# Editing a minibinder against a Mesorhizobium transcriptional regulator

The target was a transcriptional regulator from Mesorhizobium, or possibly one domain of it: MATDIGSDVKPDKISLRPVIGLTEGLSKGDLEQITIEAIRTHRRLRDAADTRCEEWRQTLSTEALDTVGPARIAYVVAMIEMHAQQAALSTLLDLLGHVPSVPAD

The starting design was a minibinder of 79 residues: SKLAKVDPKKAIKVVKEFLKIAEQNHSFYERLFLLGWAAKKSEEKYVANYLMRKVAKAGDAKSVKEILEEILKELKELQ

Folding the sequences together gives this model.
Amino acid sequence: MATDIGSDVKPDKISLRPVIGLTEGLSKGDLEQITIEAIRTHRRLRDAADTRCEEWRQTLSTEALDTVGPARIAYVVAMIEMHAQQAALSTLLDLLGHVPSVPAD
Amino acid sequence: SKLAKVDPKKAIKVVKEFLKIAEQNHSFYERLFLLGWAAKKSEEKYVANYLMRKVAKAGDAKSVKEILEEILKELKELQ
């Protein structure tokens, strides 16, 4: 029997109420624009985390001993920020009901 | 293929929905995230899960699109 990925409990449930409250009463068009911006923001946060990962990777020859350095901390912080925003984006997609077309910049 | 167990018309519909998402977004991880959301919401759970297993093995955004296009072609040949 196939695994239903959609039935798993995910961290995005813990951020549900603040996003729902903030978006209450918005038109579908306004919600769509907010969701489009959230998709763009996700891209930027992912790119930032990738940059922090590369910077951390470049320090491994000096920090690879047994300590956590500032580059690794920066990467962890960027990843936390990206995943937290991803939970909000997932909620916005649930509220909107579809993936909007994102205009080219 | 494992999709031979399902109605090709229903499977094609899901693949086309996934392609719409894959064609709009260029970031690999953004595509996987958005496709994962679409799979979670799909009424065709077996097809959606099968597609996600295939695209999860992709190494970049171009491969995700190519995998979906190949599956679509195979499904159309079954009609």

The site combined a helical surface of the target with a loop running from Gly97 to Val102. Most contacts came from the binder's second helix. There, Tyr29 lay against target Arg46, Glu30 formed a salt bridge with target Arg43, and Phe33, Leu34, Trp37 and Lys41 met the target between Gln86 and Val99. Binder Ile21 and Gln24 touched target Val99 and Ser101, respectively.

All structures and changes in binding described here were computed, not measured. Each candidate was built from and compared with the baseline, the best design up to that point.

## p.Lys2Ser/p.Phe33Asp/p.Trp37Tyr

This combination was predicted to be harmful, and the binder could not be placed reliably. Phe33 had rested on target Gln86, Leu89 and Ser90, while Trp37 had covered target Leu93, Asp94 and Gly97 to Val99, hydrogen bonding to Asp94. Lys2 had no stable contact. Lost aromatic packing was a plausible cause, although no edit was isolated.

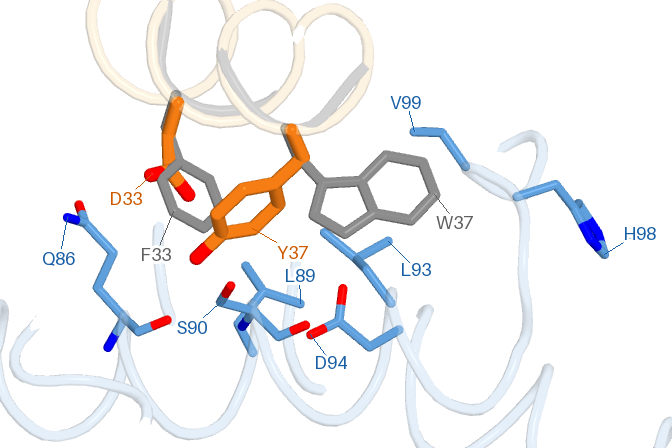
Binder p.Trp37Tyr/p.Phe33Asp is overlaid on the baseline pose near target Leu89 and Asp94, with old side chains gray, new ones orange and target residues blue. Here and below, any dashes link polar atoms that lie close in one sampled model; only those that persist from model to model count as bonds in the text.

## p.Asn25Thr/p.Leu34Ile/p.Lys45Arg

The prediction for these edits was harmful, with no dependable binding arrangement. Loop residue Asn25 had grazed target Ile39 and Arg43, Leu34 had leaned on target Val99, and Lys45 in the third helix had no lasting partner. Position 34 was therefore the likeliest suspect.

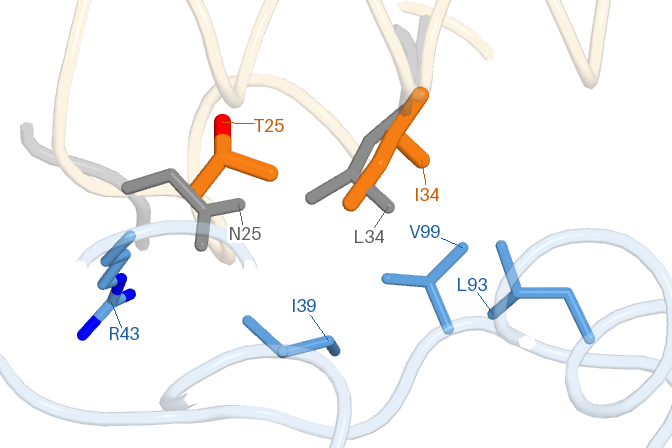
Binder p.Leu34Ile/p.Asn25Thr appears beside target Ile39, Arg43, Leu93 and Val99.

## p.Phe33Ile

Isoleucine at position 33 was predicted to be harmful and left the binder's placement uncertain. It remained hydrophobic, but probably lacked the reach and flat face with which phenylalanine had spanned target Gln86, Leu89 and Ser90.

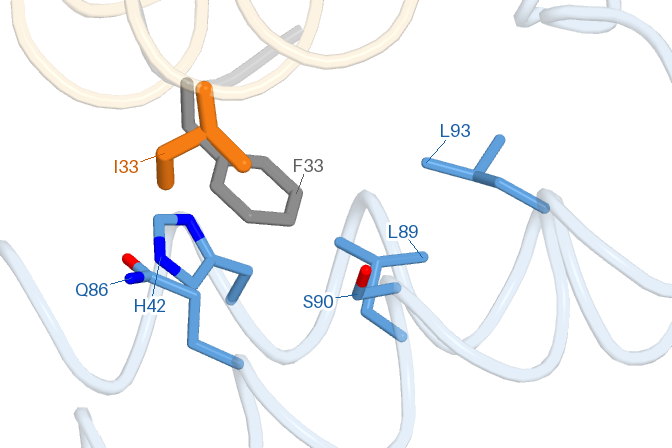
Binder p.Phe33Ile is overlaid on the baseline pose near target Gln86, Leu89 and Ser90.

## p.His26Phe

This edit was predicted to be helpful and entered the baseline. Histidine in this binder loop had only brushed target Arg43, whereas phenylalanine settled against target Val99 and Val102. Binder Gln24 also gained hydrogen bonds to the backbone of target Pro100 and Val102. The nonpolar ring likely suited the valines and helped bring the two loops together.

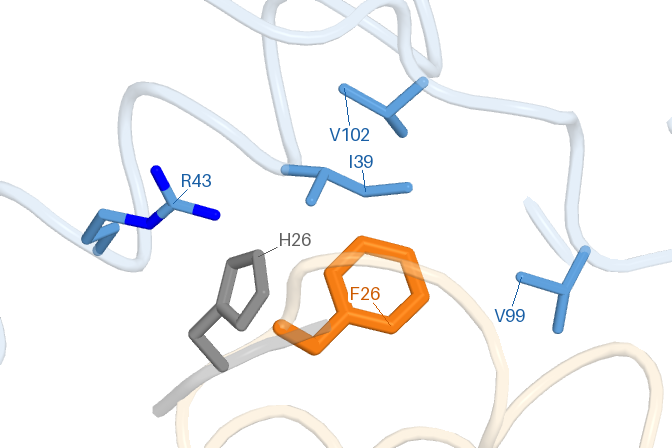
Binder p.His26Phe is shown with target Arg43, Val99 and Val102.

## p.Ala38Leu

Enlarging Ala38 in the second helix was predicted to be harmful. Neither side chain held a contact with the target, and although binder Phe33 picked up packing against target Ser90, the contacts did not explain the decline.

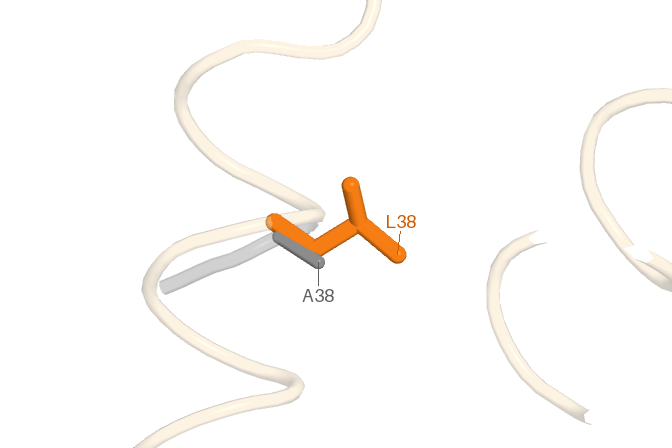
Binder p.Ala38Leu is shown with no target residue near enough to draw.

## p.Leu34Ile

On its own, this edit was predicted to be very harmful, and no reliable complex emerged. Leucine had packed against target Val99. Isoleucine has the same size but branches closer to the backbone, which may have spoiled that fit or strained the helix.

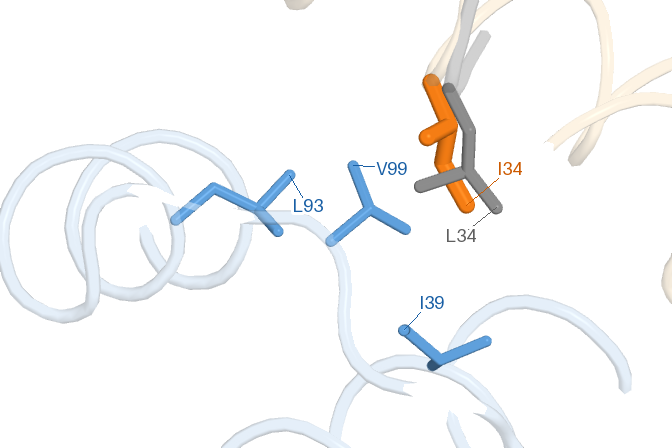
Binder p.Leu34Ile appears with target Ile39, Leu93 and Val99.

## p.Lys41Tyr

Tyrosine at position 41 came out as strongly harmful in the prediction, leaving the binding geometry unresolved. Lysine had formed a salt bridge with target Asp94, a charge pairing that a neutral ring could not reproduce.

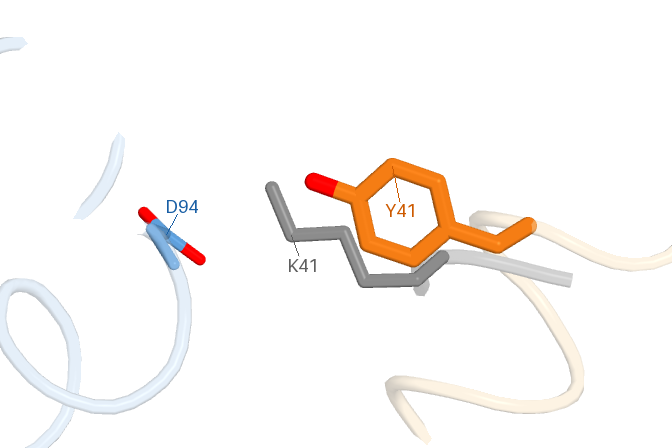
Binder p.Lys41Tyr is overlaid on the baseline pose beside target Asp94.

## p.Gln24Phe

A harmful effect was predicted for this loop edit. Phenylalanine lay against target Pro100 and Ser101 but gave up glutamine's hydrogen bonds to the backbone of target Pro100 and Val102. Those bonds apparently mattered more than added nonpolar surface.

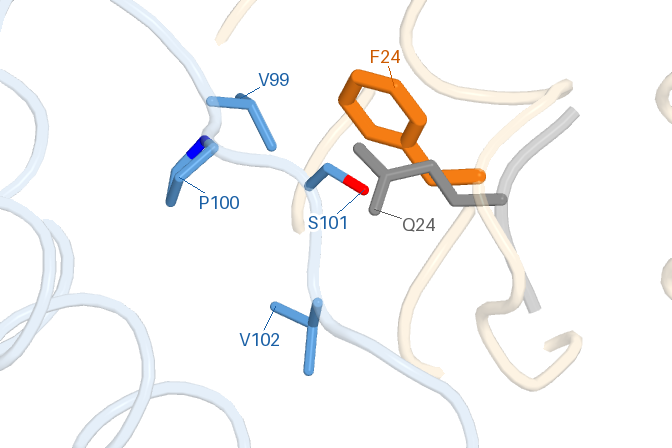
Binder p.Gln24Phe is shown along target Val99, Pro100, Ser101 and Val102.

## p.Lys41His

Histidine at position 41 was predicted to be very harmful, with no trustworthy placement. Shorter than lysine and mostly uncharged at neutral pH, it was a poor substitute opposite target Asp94. Together with the tyrosine result, this suggested a need for a long, positive side chain.

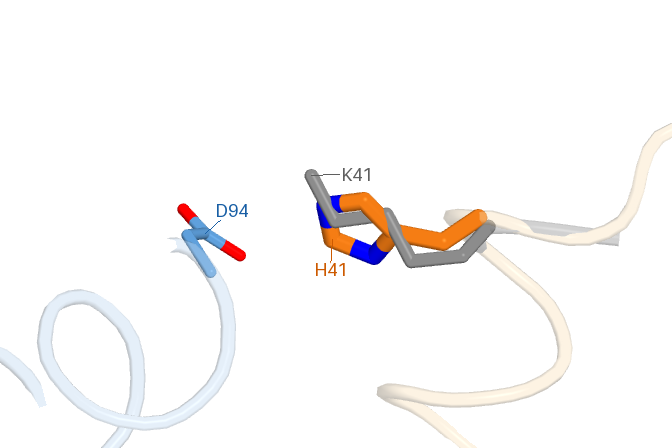
Binder p.Lys41His appears next to target Asp94.

## p.Leu32Met

This edit was predicted to be harmless, making essentially no difference, and was not kept. Neither leucine nor methionine engaged the target consistently from this second-helix position, which fitted its tolerance of a similar hydrophobic residue.

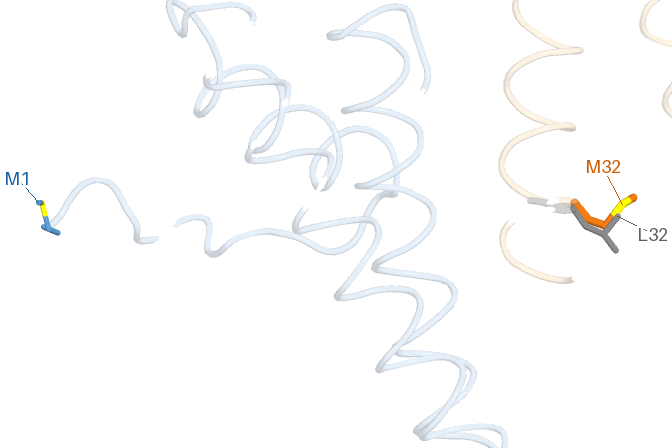
Binder p.Leu32Met is shown with target Met1.

## p.Phe26Ala

Trimming Phe26 to alanine was predicted to be harmful. Packing against target Val99 and Val102 gave way to a glancing contact with target Arg43, the binder shifted, and its Gln24 lost the bond to the Val102 backbone. This supported the idea that the ring also steadied its neighbor.

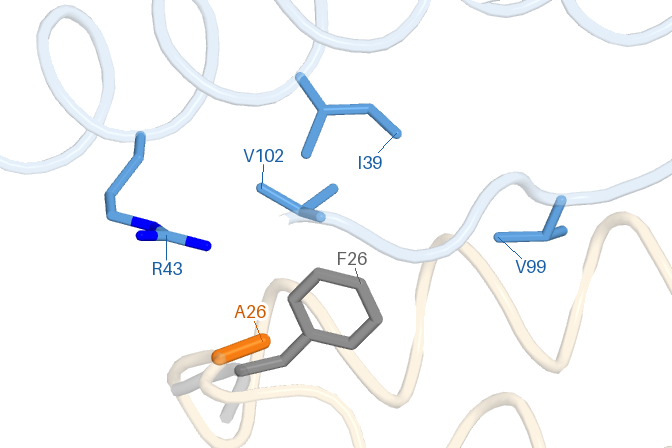
Binder p.Phe26Ala appears among target Ile39, Arg43, Val99 and Val102.

## p.Glu30Leu

Leucine at position 30 was computed to be harmful. It touched target His42, and binder Phe26 reached target Ile39, but glutamate's packing and salt bridge with target Arg43 disappeared. The new contacts seemingly could not make up for depriving the arginine of a polar partner.

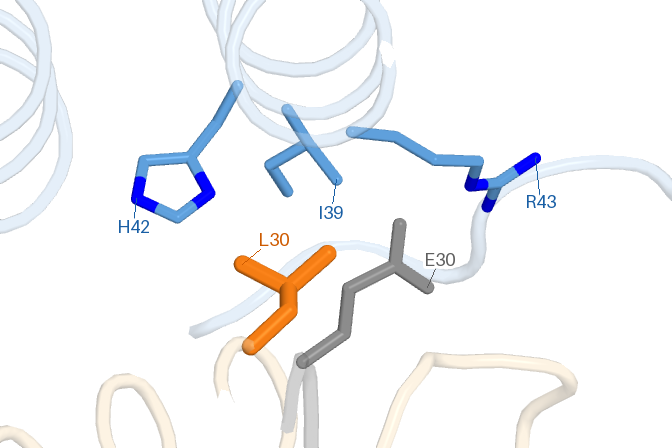
Binder p.Glu30Leu is shown with target Ile39, His42 and Arg43.

## p.Tyr29Asp/p.Phe33Tyr/p.Trp37Val

Together these edits were predicted to be severely harmful, and the complex was poorly defined. They removed the ring beside target Arg46, added a hydroxyl to the ring on target Gln86 and Leu89, and shrank the side chain covering target Leu93 and the adjoining loop. Any of them could have contributed.

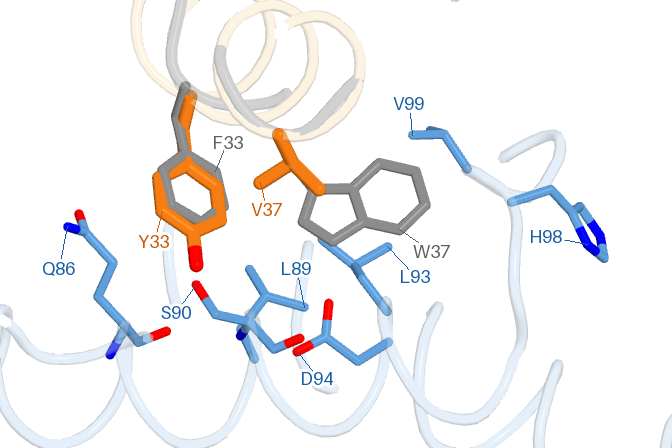
Binder p.Trp37Val/p.Phe33Tyr is overlaid on the baseline pose near target Gln86, Leu89, Leu93 and Asp94.

## p.Arg31Met

Methionine at position 31 was predicted to be helpful and joined Phe26 in the baseline. Neither residue had a persistent target contact, so the interface offered no explanation. An effect within the binder, around its second helix, was one possibility.

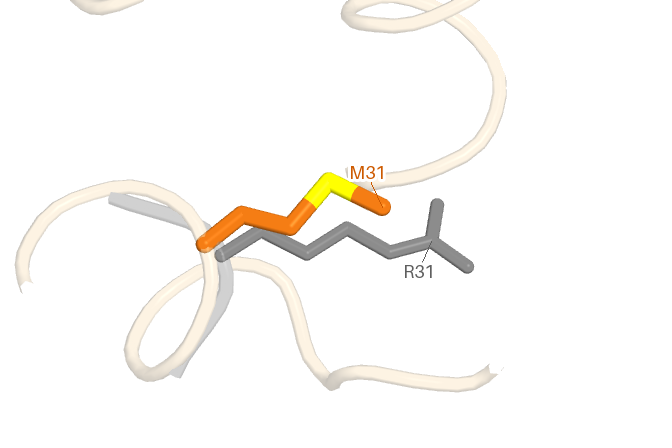
Binder p.Arg31Met is shown with no target residue within drawing range.

## p.Trp37Met

The prediction marked this edit as very harmful and gave no dependable pose. Flexible methionine offered neither tryptophan's broad surface against target Leu93, Gly97, His98 and Val99 nor its hydrogen bond to target Asp94. Hydrophobic character alone seemed insufficient.

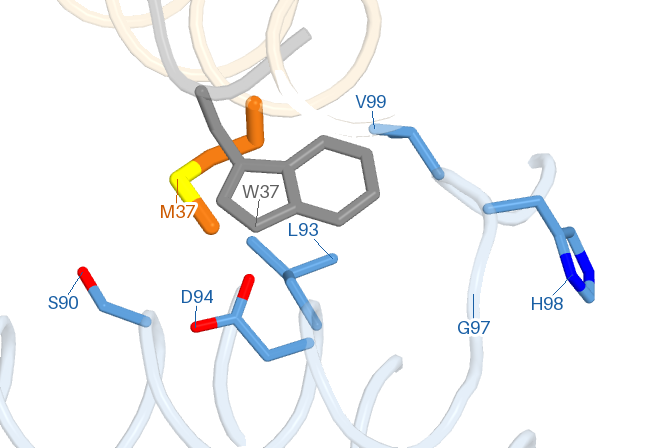
Binder p.Trp37Met appears with target Leu93, Asp94, His98 and Val99.

## p.Trp37Arg

Arginine in the same place was predicted to be highly harmful, with the binder's position left in doubt. It could in principle have paired with target Asp94, but charge apparently did not replace the fit of the fused rings.

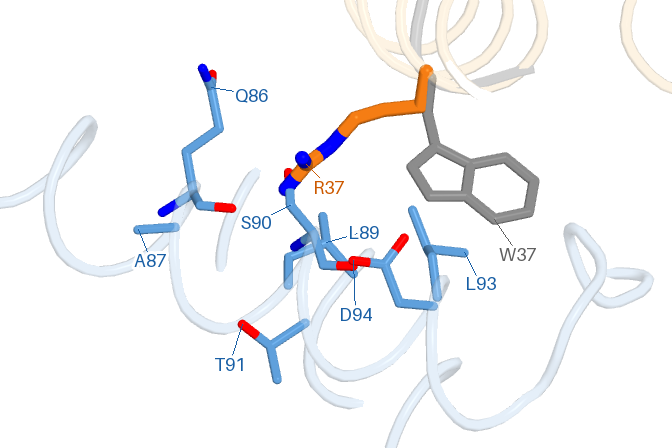
Binder p.Trp37Arg is overlaid on the baseline pose near target Ser90, Leu93 and Asp94.

## p.Gln24Glu/p.Trp37Lys/p.Ala61Lys

This candidate was predicted to be very harmful and yielded no credible arrangement. It lost the tryptophan, and glutamate lacked the amide with which Gln24 had donated hydrogen bonds to the target backbone. Ala61, in the fourth helix, had no regular contact. The other Trp37 results suggested that losing the ring could have sufficed.

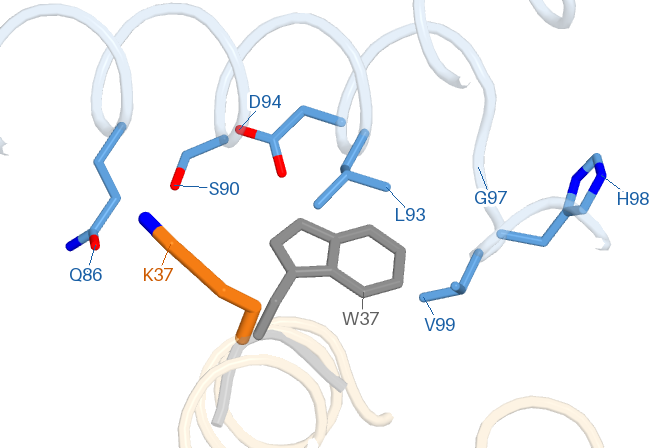
Binder p.Trp37Lys is overlaid on the baseline pose near target Leu93, Asp94 and Val99.

## p.Phe26Leu/p.Glu30Pro/p.Leu34Met

A strongly harmful outcome was predicted for this set, without a reliable pose. It altered two residues that had rested on target Val99 and removed the charge paired with target Arg43. Proline may also have distorted the second helix, but the effects could not be separated.

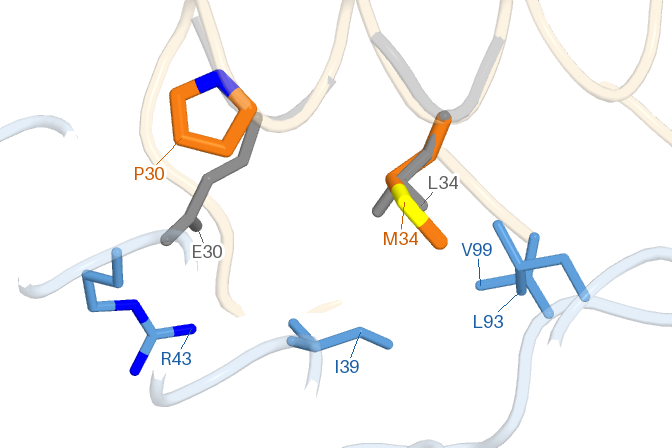
Binder p.Leu34Met/p.Glu30Pro is overlaid on the baseline pose near target Ile39, Arg43 and Val99.

## p.Ser27Pro/p.Tyr29Trp/p.Glu30Gln

These edits were predicted to be very helpful and were carried forward. Where loop residue Ser27 had no steady partner, proline met target Arg43. Trp29 kept tyrosine's contact with target Arg46 and extended to His42 and Arg43. Gln30 exchanged the salt bridge for hydrogen bonds to target His42, Arg43 and the Ile39 backbone, while binder Phe33 gained contact with His42.

Broad rings pack well against arginine, and an amide can both donate and accept hydrogen bonds. Both features plausibly suited this patch, though no single edit could be credited.

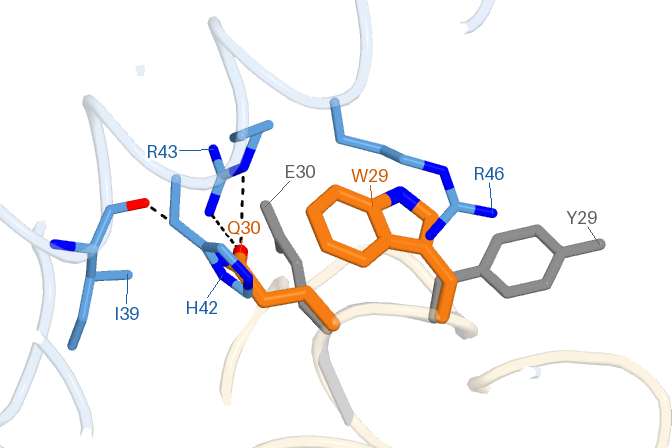
Binder p.Tyr29Trp/p.Glu30Gln is shown near target Ile39, His42, Arg43 and Arg46, with the old binder overlaid on the new pose.

## The final design

The best design carried p.His26Phe/p.Ser27Pro/p.Tyr29Trp/p.Glu30Gln/p.Arg31Met. It was predicted to bind far better than the start, with a confidently modelled interface.

Its sequence was: SKLAKVDPKKAIKVVKEFLKIAEQNFPFWQMLFLLGWAAKKSEEKYVANYLMRKVAKAGDAKSVKEILEEILKELKELQ

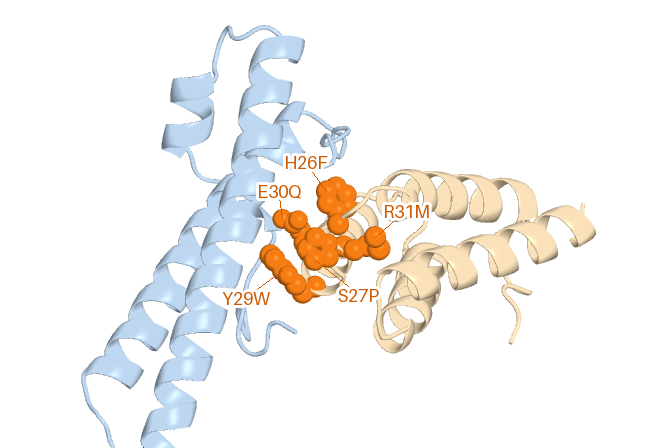
The final complex shows the target in pale blue, the binder in pale orange and side chains changed from the start as orange spheres.

## What the predictions favored

The predictions favored keeping Phe33 against target Gln86 and Leu89, Leu34 against target Val99, Trp37 across target Leu93 and the neighboring loop, and positive Lys41 opposite target Asp94. Shape appeared to matter, since even hydrophobic replacements at 33, 34 and 37 were predicted to be harmful.

Facing the target loop, the preferred binder offered a hydrogen-bonding amide at 24 and a nonpolar ring at 26. Facing target His42, Arg43 and Arg46, it offered Pro27, a broad Trp29 and a polar Gln30, supported as a group. Methionine was preferred to arginine at 31 for reasons that remained unclear.

The changes to avoid were removing the rings at 26, 33 or 37, putting isoleucine at 34 or leucine at 38, giving up the charge at 41, and trading the polar contacts at 24 or 30 for purely hydrophobic packing.